# A nanobody against a Chryseobacterium DUF6876 protein

A loop methionine, surrounded by the nanobody's CDR2, marks this site on the DUF6876 domain-containing protein from Chryseobacterium. CDR3 lies along the adjoining target strand, and the framework covers a second loop. Nothing here is measured: all structures and binding effects are computed predictions.

Target: MISNKHTKIKNSANDLYDIYTFPDKLYEYKEGHKMTEGINNIAVYENCFWLLDLILNQQDYPGLDCEVQNWELQKIENGLFDLSCSRENKMIIHEVKGLQTGFYFDDFTIMKKGNIFCLPIEKELY

Starting nanobody: QVQLQESGGGLVQAGGSLRLSCTTSGFTLSDYNTSWFRQAPGEEREFVGAINASGDITDYADSVKGRFTISRDNAKNTFYLQMNSLKTEDTAVYYCARFDGEYGAPSSWVWGQGTQVTVSS

Modelled complex:
Amino acid sequence: MISNKHTKIKNSANDLYDIYTFPDKLYEYKEGHKMTEGINNIAVYENCFWLLDLILNQQDYPGLDCEVQNWELQKIENGLFDLSCSRENKMIIHEVKGLQTGFYFDDFTIMKKGNIFCLPIEKELY
Amino acid sequence: QVQLQESGGGLVQAGGSLRLSCTTSGFTLSDYNTSWFRQAPGEEREFVGAINASGDITDYADSVKGRFTISRDNAKNTFYLQMNSLKTEDTAVYYCARFDGEYGAPSSWVWGQGTQVTVSS
């Protein structure tokens, strides 16, 4: 069967922001954490510092004691998102479902490496 | 009603082996990610390892990689933790868990009651 040509290709925030962020400058954030300039840029331009705050608020839950966390915000329908955390091998260990936000893109993956928030394209730098 | 019950804990000499079992009821084991955690006195509960719902992905804490293996038997509603080359720092209460994706709240793990593993030198 030929696939339906009307199937929407996901509009990932990483496709836009992972291309444009190159500086090694680290910005101070909350609770002893830092963020790359790339994270700061998307947080400012897309008004999504709340996502960083939400991730920090989850850190006391079991399973989040790993050095590398991959957090994916995924659109379920307009205005409704799920957030999940996986370990390096895509084992999901935490979720926050039913988030109401006007975030523009269909998905966004943010990494937490120790106390540093970074974009997936920056993972080898930290 | 979801239930998880650990068994197989006990006293073992360093370098030895032990196999823990988690018997489950109230859910279909192959529909869920399942895991083992442990908690030593005075410490927070730490991740040991997990196997995903489809059974094709496993993951382990760095401290146990190469020594511990998770497996499961869906027909028996049971999953296991094989612990080899045990060290005194493996002494802890071991908990089995099922991933819980409850809507509207942060998802976490549903726990068993725990089984004591003591590794003596």

Numbering is sequential along each chain, not an antibody scheme. All substitutions are in the nanobody, and each step is compared with its parent, the best design so far.

## Step 1

CDR3 takes F to P at position 99 and G to R at position 104. F99 lies across target I92 through E95, while G104 grazes target K97. Against the parent, the variant loses heavily on predicted affinity. No reliable pose emerges, and either substitution could be responsible.

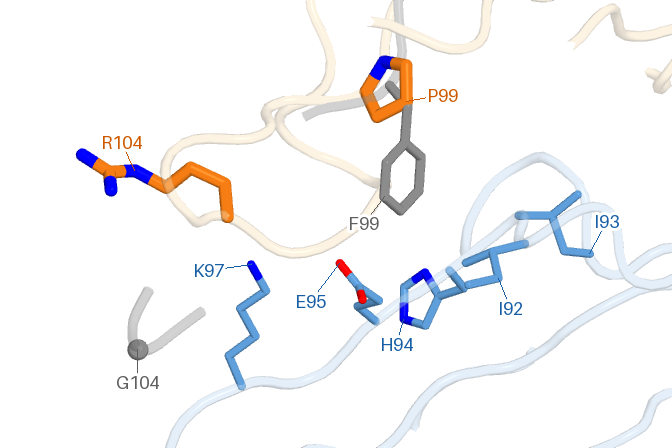
F to P at position 99 and G to R at position 104 on the parent's pose, with old side chains gray, new ones orange, and target I92 through E95 and K97 blue. In every panel, a dashed line is a polar contact in that particular model; the discussion ignores those that don't recur across predictions.

## Step 2

F to N at position 99 alone replaces the ring covering target I92 through E95. The complex is predicted to form far less readily. The pose is uncertain, but a small polar amide probably cannot supply the ring's broad packing surface.

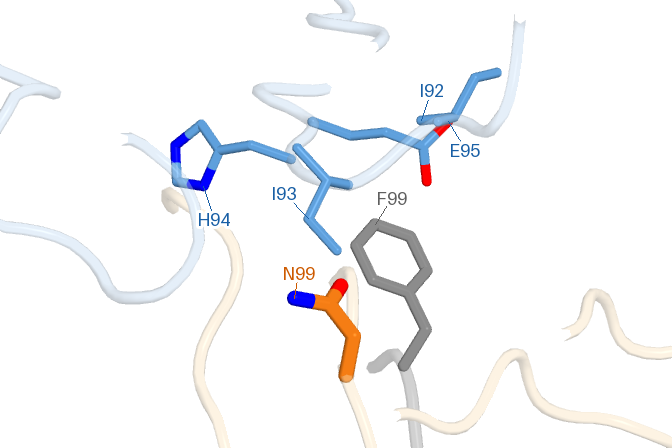
F to N at position 99, beside target I92 through E95.

## Step 3

N to D at position 33 comes with S to N at position 107. N33, in CDR1, hydrogen-bonds to the target's I92 backbone, and S107, in CDR3, to target H94 and E95. Predicted affinity rises, and this becomes the parent. D33 rests on target M91, N107 meets target Y61, and nanobody W109 gains a hydrogen bond to the target's I93 backbone. The interface seems to resettle, and neither substitution can be credited alone.

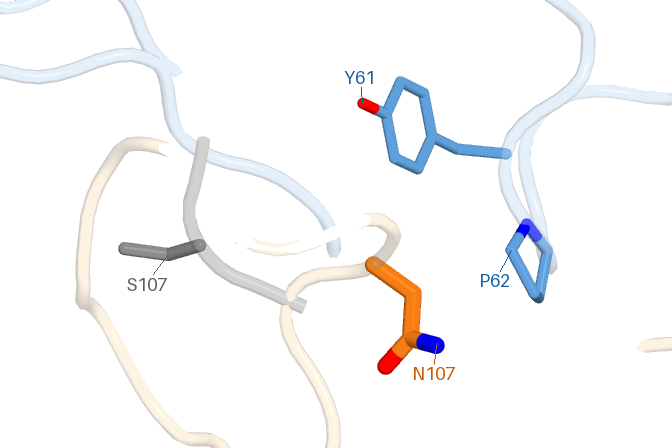
S to N at position 107, with the old binder on the new pose, near target Y61 and P62.

## Step 4

A to T at position 50 accompanies P to W at position 106. A50, in CDR2, brushes target M91, as P106, in CDR3, does target Y61. Modelled binding deteriorates sharply. There is no dependable pose, though either larger side chain might crowd the interface.

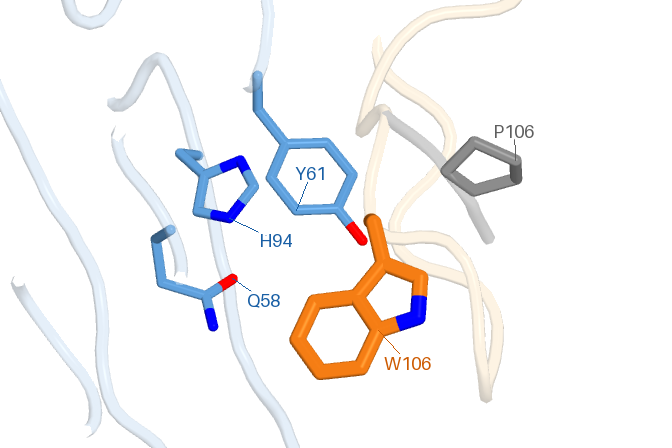
P to W at position 106 on the parent's pose, with target Q58, Y61 and H94.

## Step 5

Next are D to I at position 59 and S to G at position 108. D59, in CDR2, forms a salt bridge with target R87 and a hydrogen bond with target N89; S108 bonds to target H94 and E95. The variant loses badly on computed affinity. The nanobody docks differently, with I59 against target F22, P23 and D24 and G108 making no lasting contact. Removing both sets of polar contacts may release the original pose.

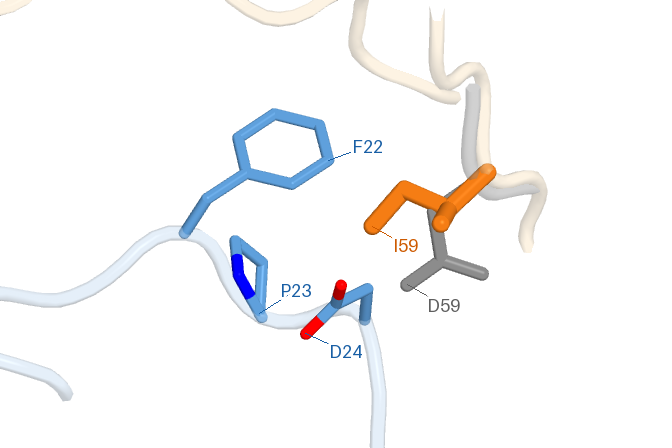
D to I at position 59, with the old binder on the new pose, near target F22, P23 and D24.

## Step 6

D to N at position 33 is paired with W to H at position 109. D33 touches target M91, while W109, in CDR3, lies against target I93 and bonds to its backbone. The complex is expected to form much less readily. Without a trustworthy pose, the lost charge and the smaller ring both remain possible causes.

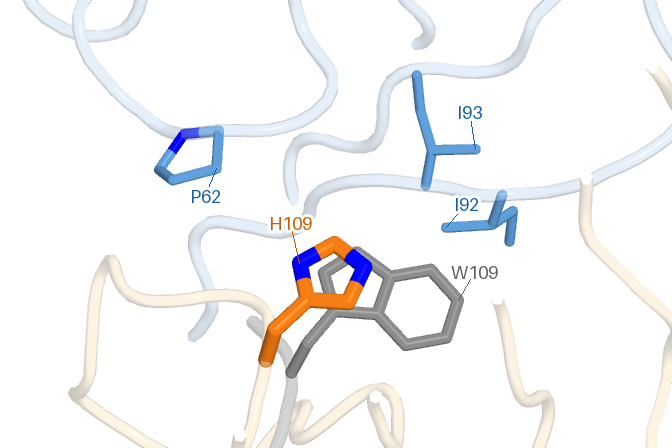
W to H at position 109, with target P62, I92 and I93.

## Step 7

CDR2 receives A to L at position 50 and D to G at position 59. A50 skims target M91, and D59 engages target R87, N89 and M91. Predicted affinity falls steeply. No clear pose results; glycine cannot keep the salt bridge, and leucine may be too bulky.

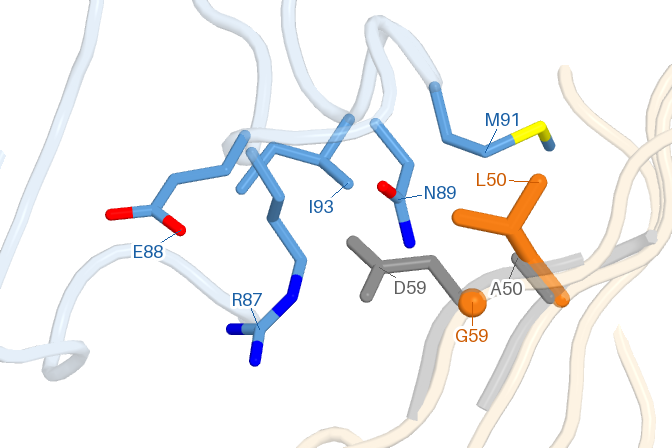
A to L at position 50 and D to G at position 59 on the parent's pose, near target R87, N89 and M91.

## Step 8

CDR3 takes G to S at position 101 and A to G at position 105. G101 lightly touches target E95 and K97, and A105 has no persistent contact. Modelled binding improves, and both substitutions are carried forward. The S101 backbone hydrogen-bonds to target K97, and the G105 backbone pairs with that of target E95. Together they may let the loop fit the strand more closely.

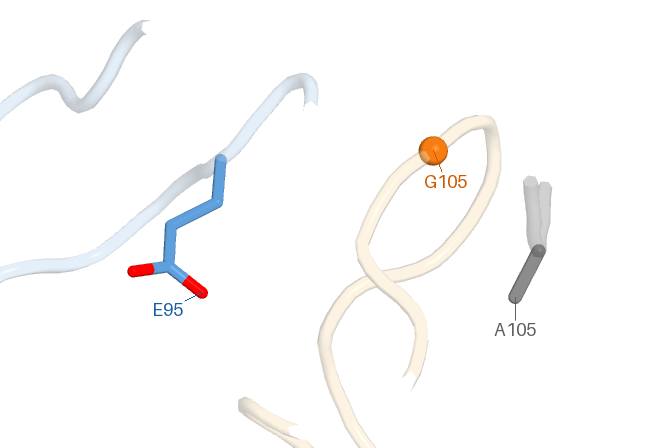
A to G at position 105, with the old binder on the new pose, beside target E95.

## Step 9

F to L at position 99 puts an aliphatic side chain where the ring spans target I92 through E95. The variant loses by a wide margin on predicted affinity. Leucine reaches only target I92. Taken with the asparagine result, this suggests that the ring's breadth matters and hydrophobicity alone is insufficient.

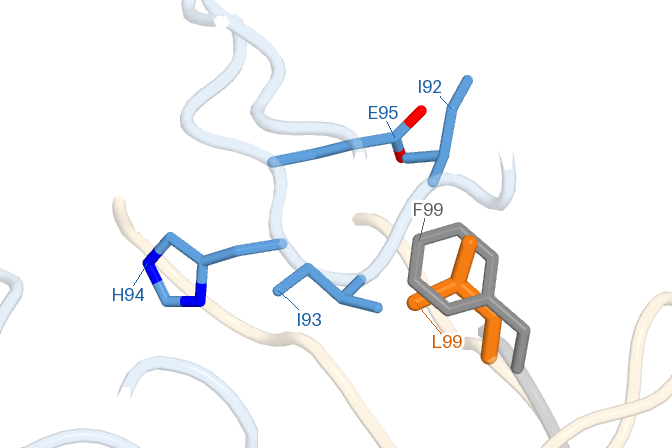
F to L at position 99, against target I92 through E95.

## Step 10

N to S at position 107 restores the starting residue where asparagine now has no stable contact. The complex is predicted to form more readily, making this the parent. S107 hydrogen-bonds to target H94 and the E95 backbone. Nanobody G104 pairs with the target's K97 backbone and nanobody Y103 reaches target L80, although W109 gives up its bond to target I93. Serine's short hydroxyl side chain probably suits this strand, hinting that step 3 gains despite its asparagine.

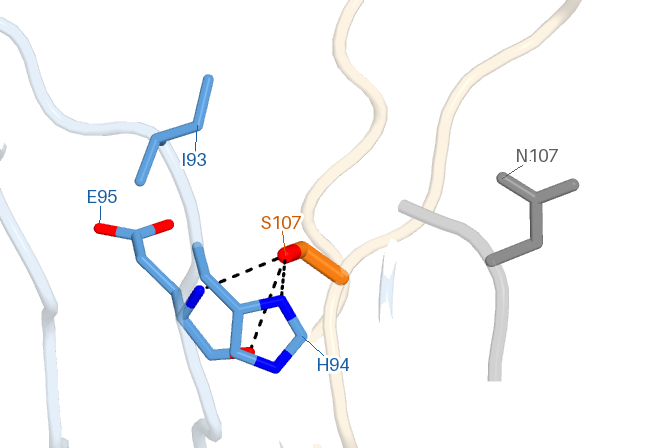
N to S at position 107, with the old binder on the new pose, beside target I93, H94 and E95.

## Step 11

D to L at position 59 joins S to F at position 101. D59 holds target R87 and N89, and S101 now hydrogen-bonds to target E95. Computed affinity falls far below the parent's. No pose is convincing, but neither new side chain could make those polar interactions.

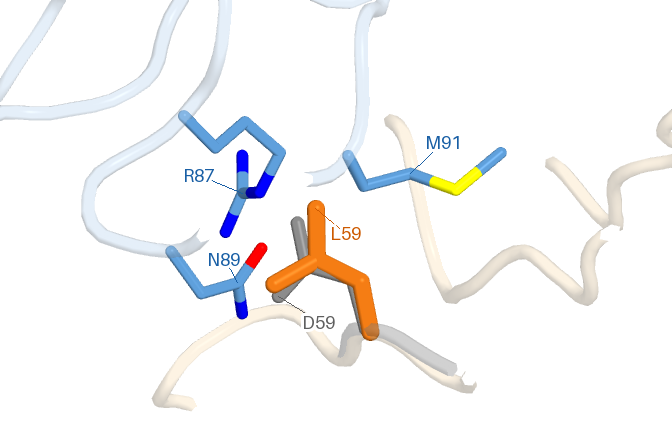
D to L at position 59 on the parent's pose, with target R87, N89 and M91.

## Step 12

G to V at position 105 comes with P to G at position 106. G105 now pairs with the target's K97 backbone, and P106 rests on target Y61. Predicted binding deteriorates greatly. Both new residues only graze the strand, and nanobody W109 leaves target P62. Glycine's freedom followed by proline's rigidity may be what shapes this loop.

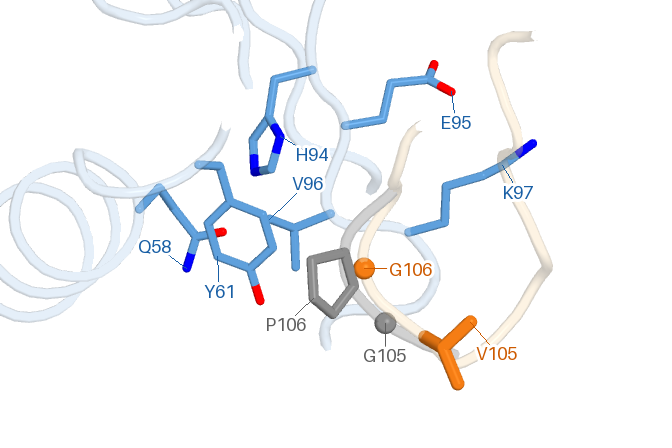
G to V at position 105 and P to G at position 106, near target Y61 and H94 through K97.

## Step 13

N to D at position 52 accompanies E to S at position 102. N52, in CDR2, sits against target M91, while E102 just reaches target K97. The variant roughly ties on predicted affinity, so the parent stays. Both contacts persist, though nanobody Y103 leaves target L80. Charge may matter little at these positions, or the changes may offset each other.

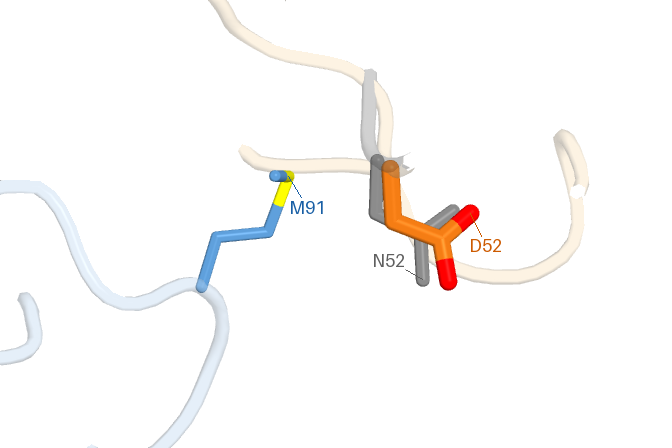
N to D at position 52, beside target M91.

## Step 14

CDR3 receives Y to H at position 103 and P to L at position 106. Y103 contacts target L80 and G98, and P106 target Y61. The modelled complex forms far less readily. H103 disengages, while L106 touches target Y61 and V96. Hydrogen bonds from nanobody G104 to target K97 and from S107 to target H94 disappear, suggesting a displaced loop.

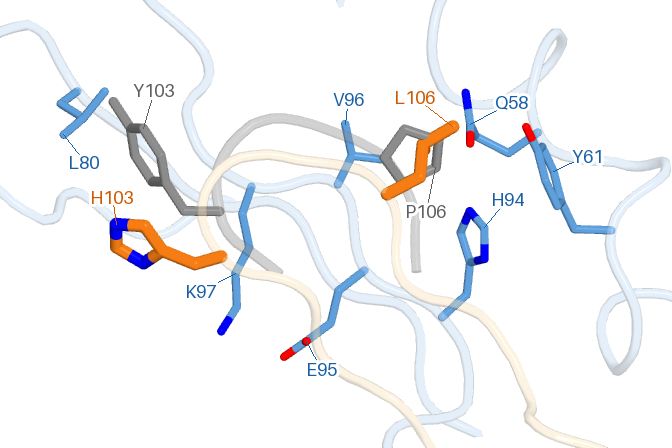
Y to H at position 103 and P to L at position 106, near target Y61, L80 and V96.

## Step 15

S to F at position 101 alone replaces the serine bonded to target E95. Predicted affinity falls. F101 leans on target K97, and nanobody F47 gains a bond to target D65, but these apparently do not repay the lost serine bond and Y103's departure from target L80. The larger drop in step 11 implies an additional cost from replacing D59.

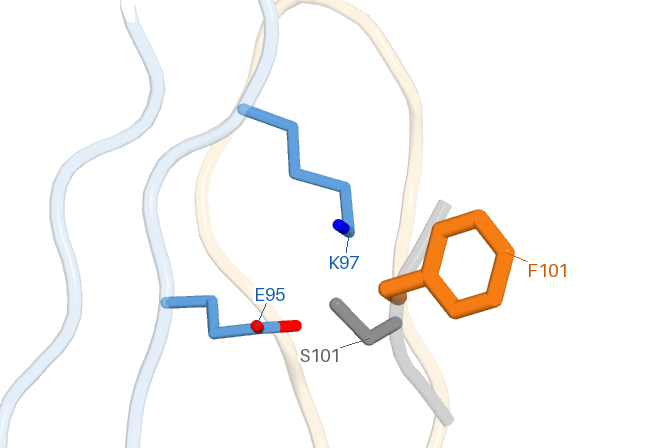
S to F at position 101, with target E95 and K97.

## Step 16

I to Y at position 57 is paired with P to M at position 106. I57, in CDR2, touches target M91, and P106 target Y61. Computed binding deteriorates severely. Both contacts survive, with Y57 adding target K90 and M106 target V96, but nanobody D59 loses packing and S107 its bond to target H94. The added bulk plausibly unseats these neighbours.

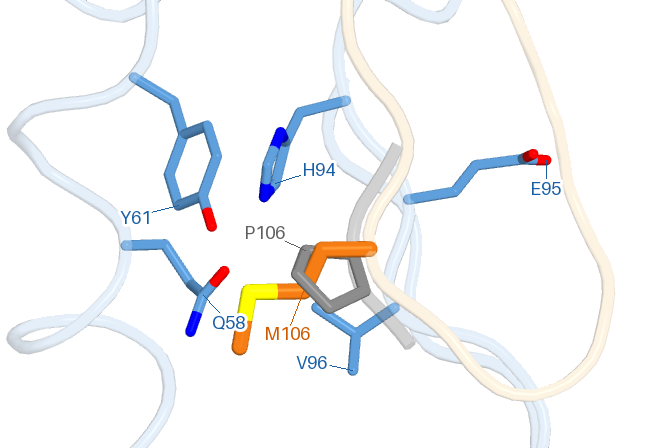
P to M at position 106, near target Y61, H94 and V96.

## Step 17

S to Q at position 107 joins W to R at position 109. S107 bonds to target H94 and E95, and W109 now rests on target P62. The variant loses heavily on predicted affinity. R109 hydrogen-bonds to the target backbone at P62 and I93, but Q107 finds no steady partner, and nanobody D59 loses its bond to target N89. The new bonds probably cannot replace the close fit along the strand.

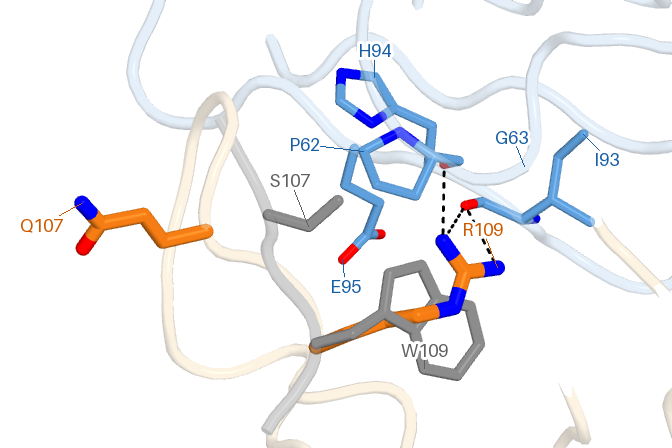
S to Q at position 107 and W to R at position 109, near target P62 and I93 through E95.

## What the predictions favor

The best design is that of step 10, predicted to bind far better than the start. It carries N to D at position 33, G to S at position 101 and A to G at position 105.

Final nanobody: QVQLQESGGGLVQAGGSLRLSCTTSGFTLSDYDTSWFRQAPGEEREFVGAINASGDITDYADSVKGRFTISRDNAKNTFYLQMNSLKTEDTAVYYCARFDSEYGGPSSWVWGQGTQVTVSS

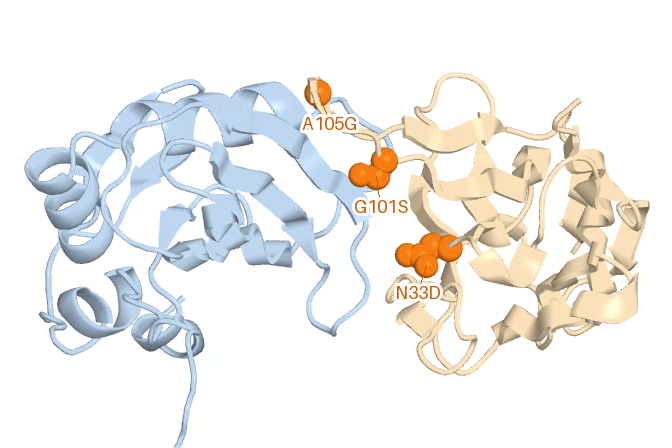
The final complex, with the target pale blue, the nanobody pale orange and side chains that differ from the start as orange spheres.

Along the target strand from I92 to G98, the predictions favor a close-fitting CDR3: a broad aromatic ring at 99, small hydrogen-bonding serines at 101 and 107, tyrosine at 103, and glycines at 104 and 105 for backbone pairing. They favor aspartate at 59 opposite target R87, with nanobody D33, A50, N52 and I57 around target M91. At the other loop, nanobody P106 meets target Y61, while F37, W109 and W111 cover target P62.

The clearest changes to avoid are removing the ring at 99, putting a bulky hydrophobe at 101, and losing the acid at 59. Every variant replacing A50, P106 or W109 is also predicted to bind far worse, but each carries a second substitution, so those preferences are less certain.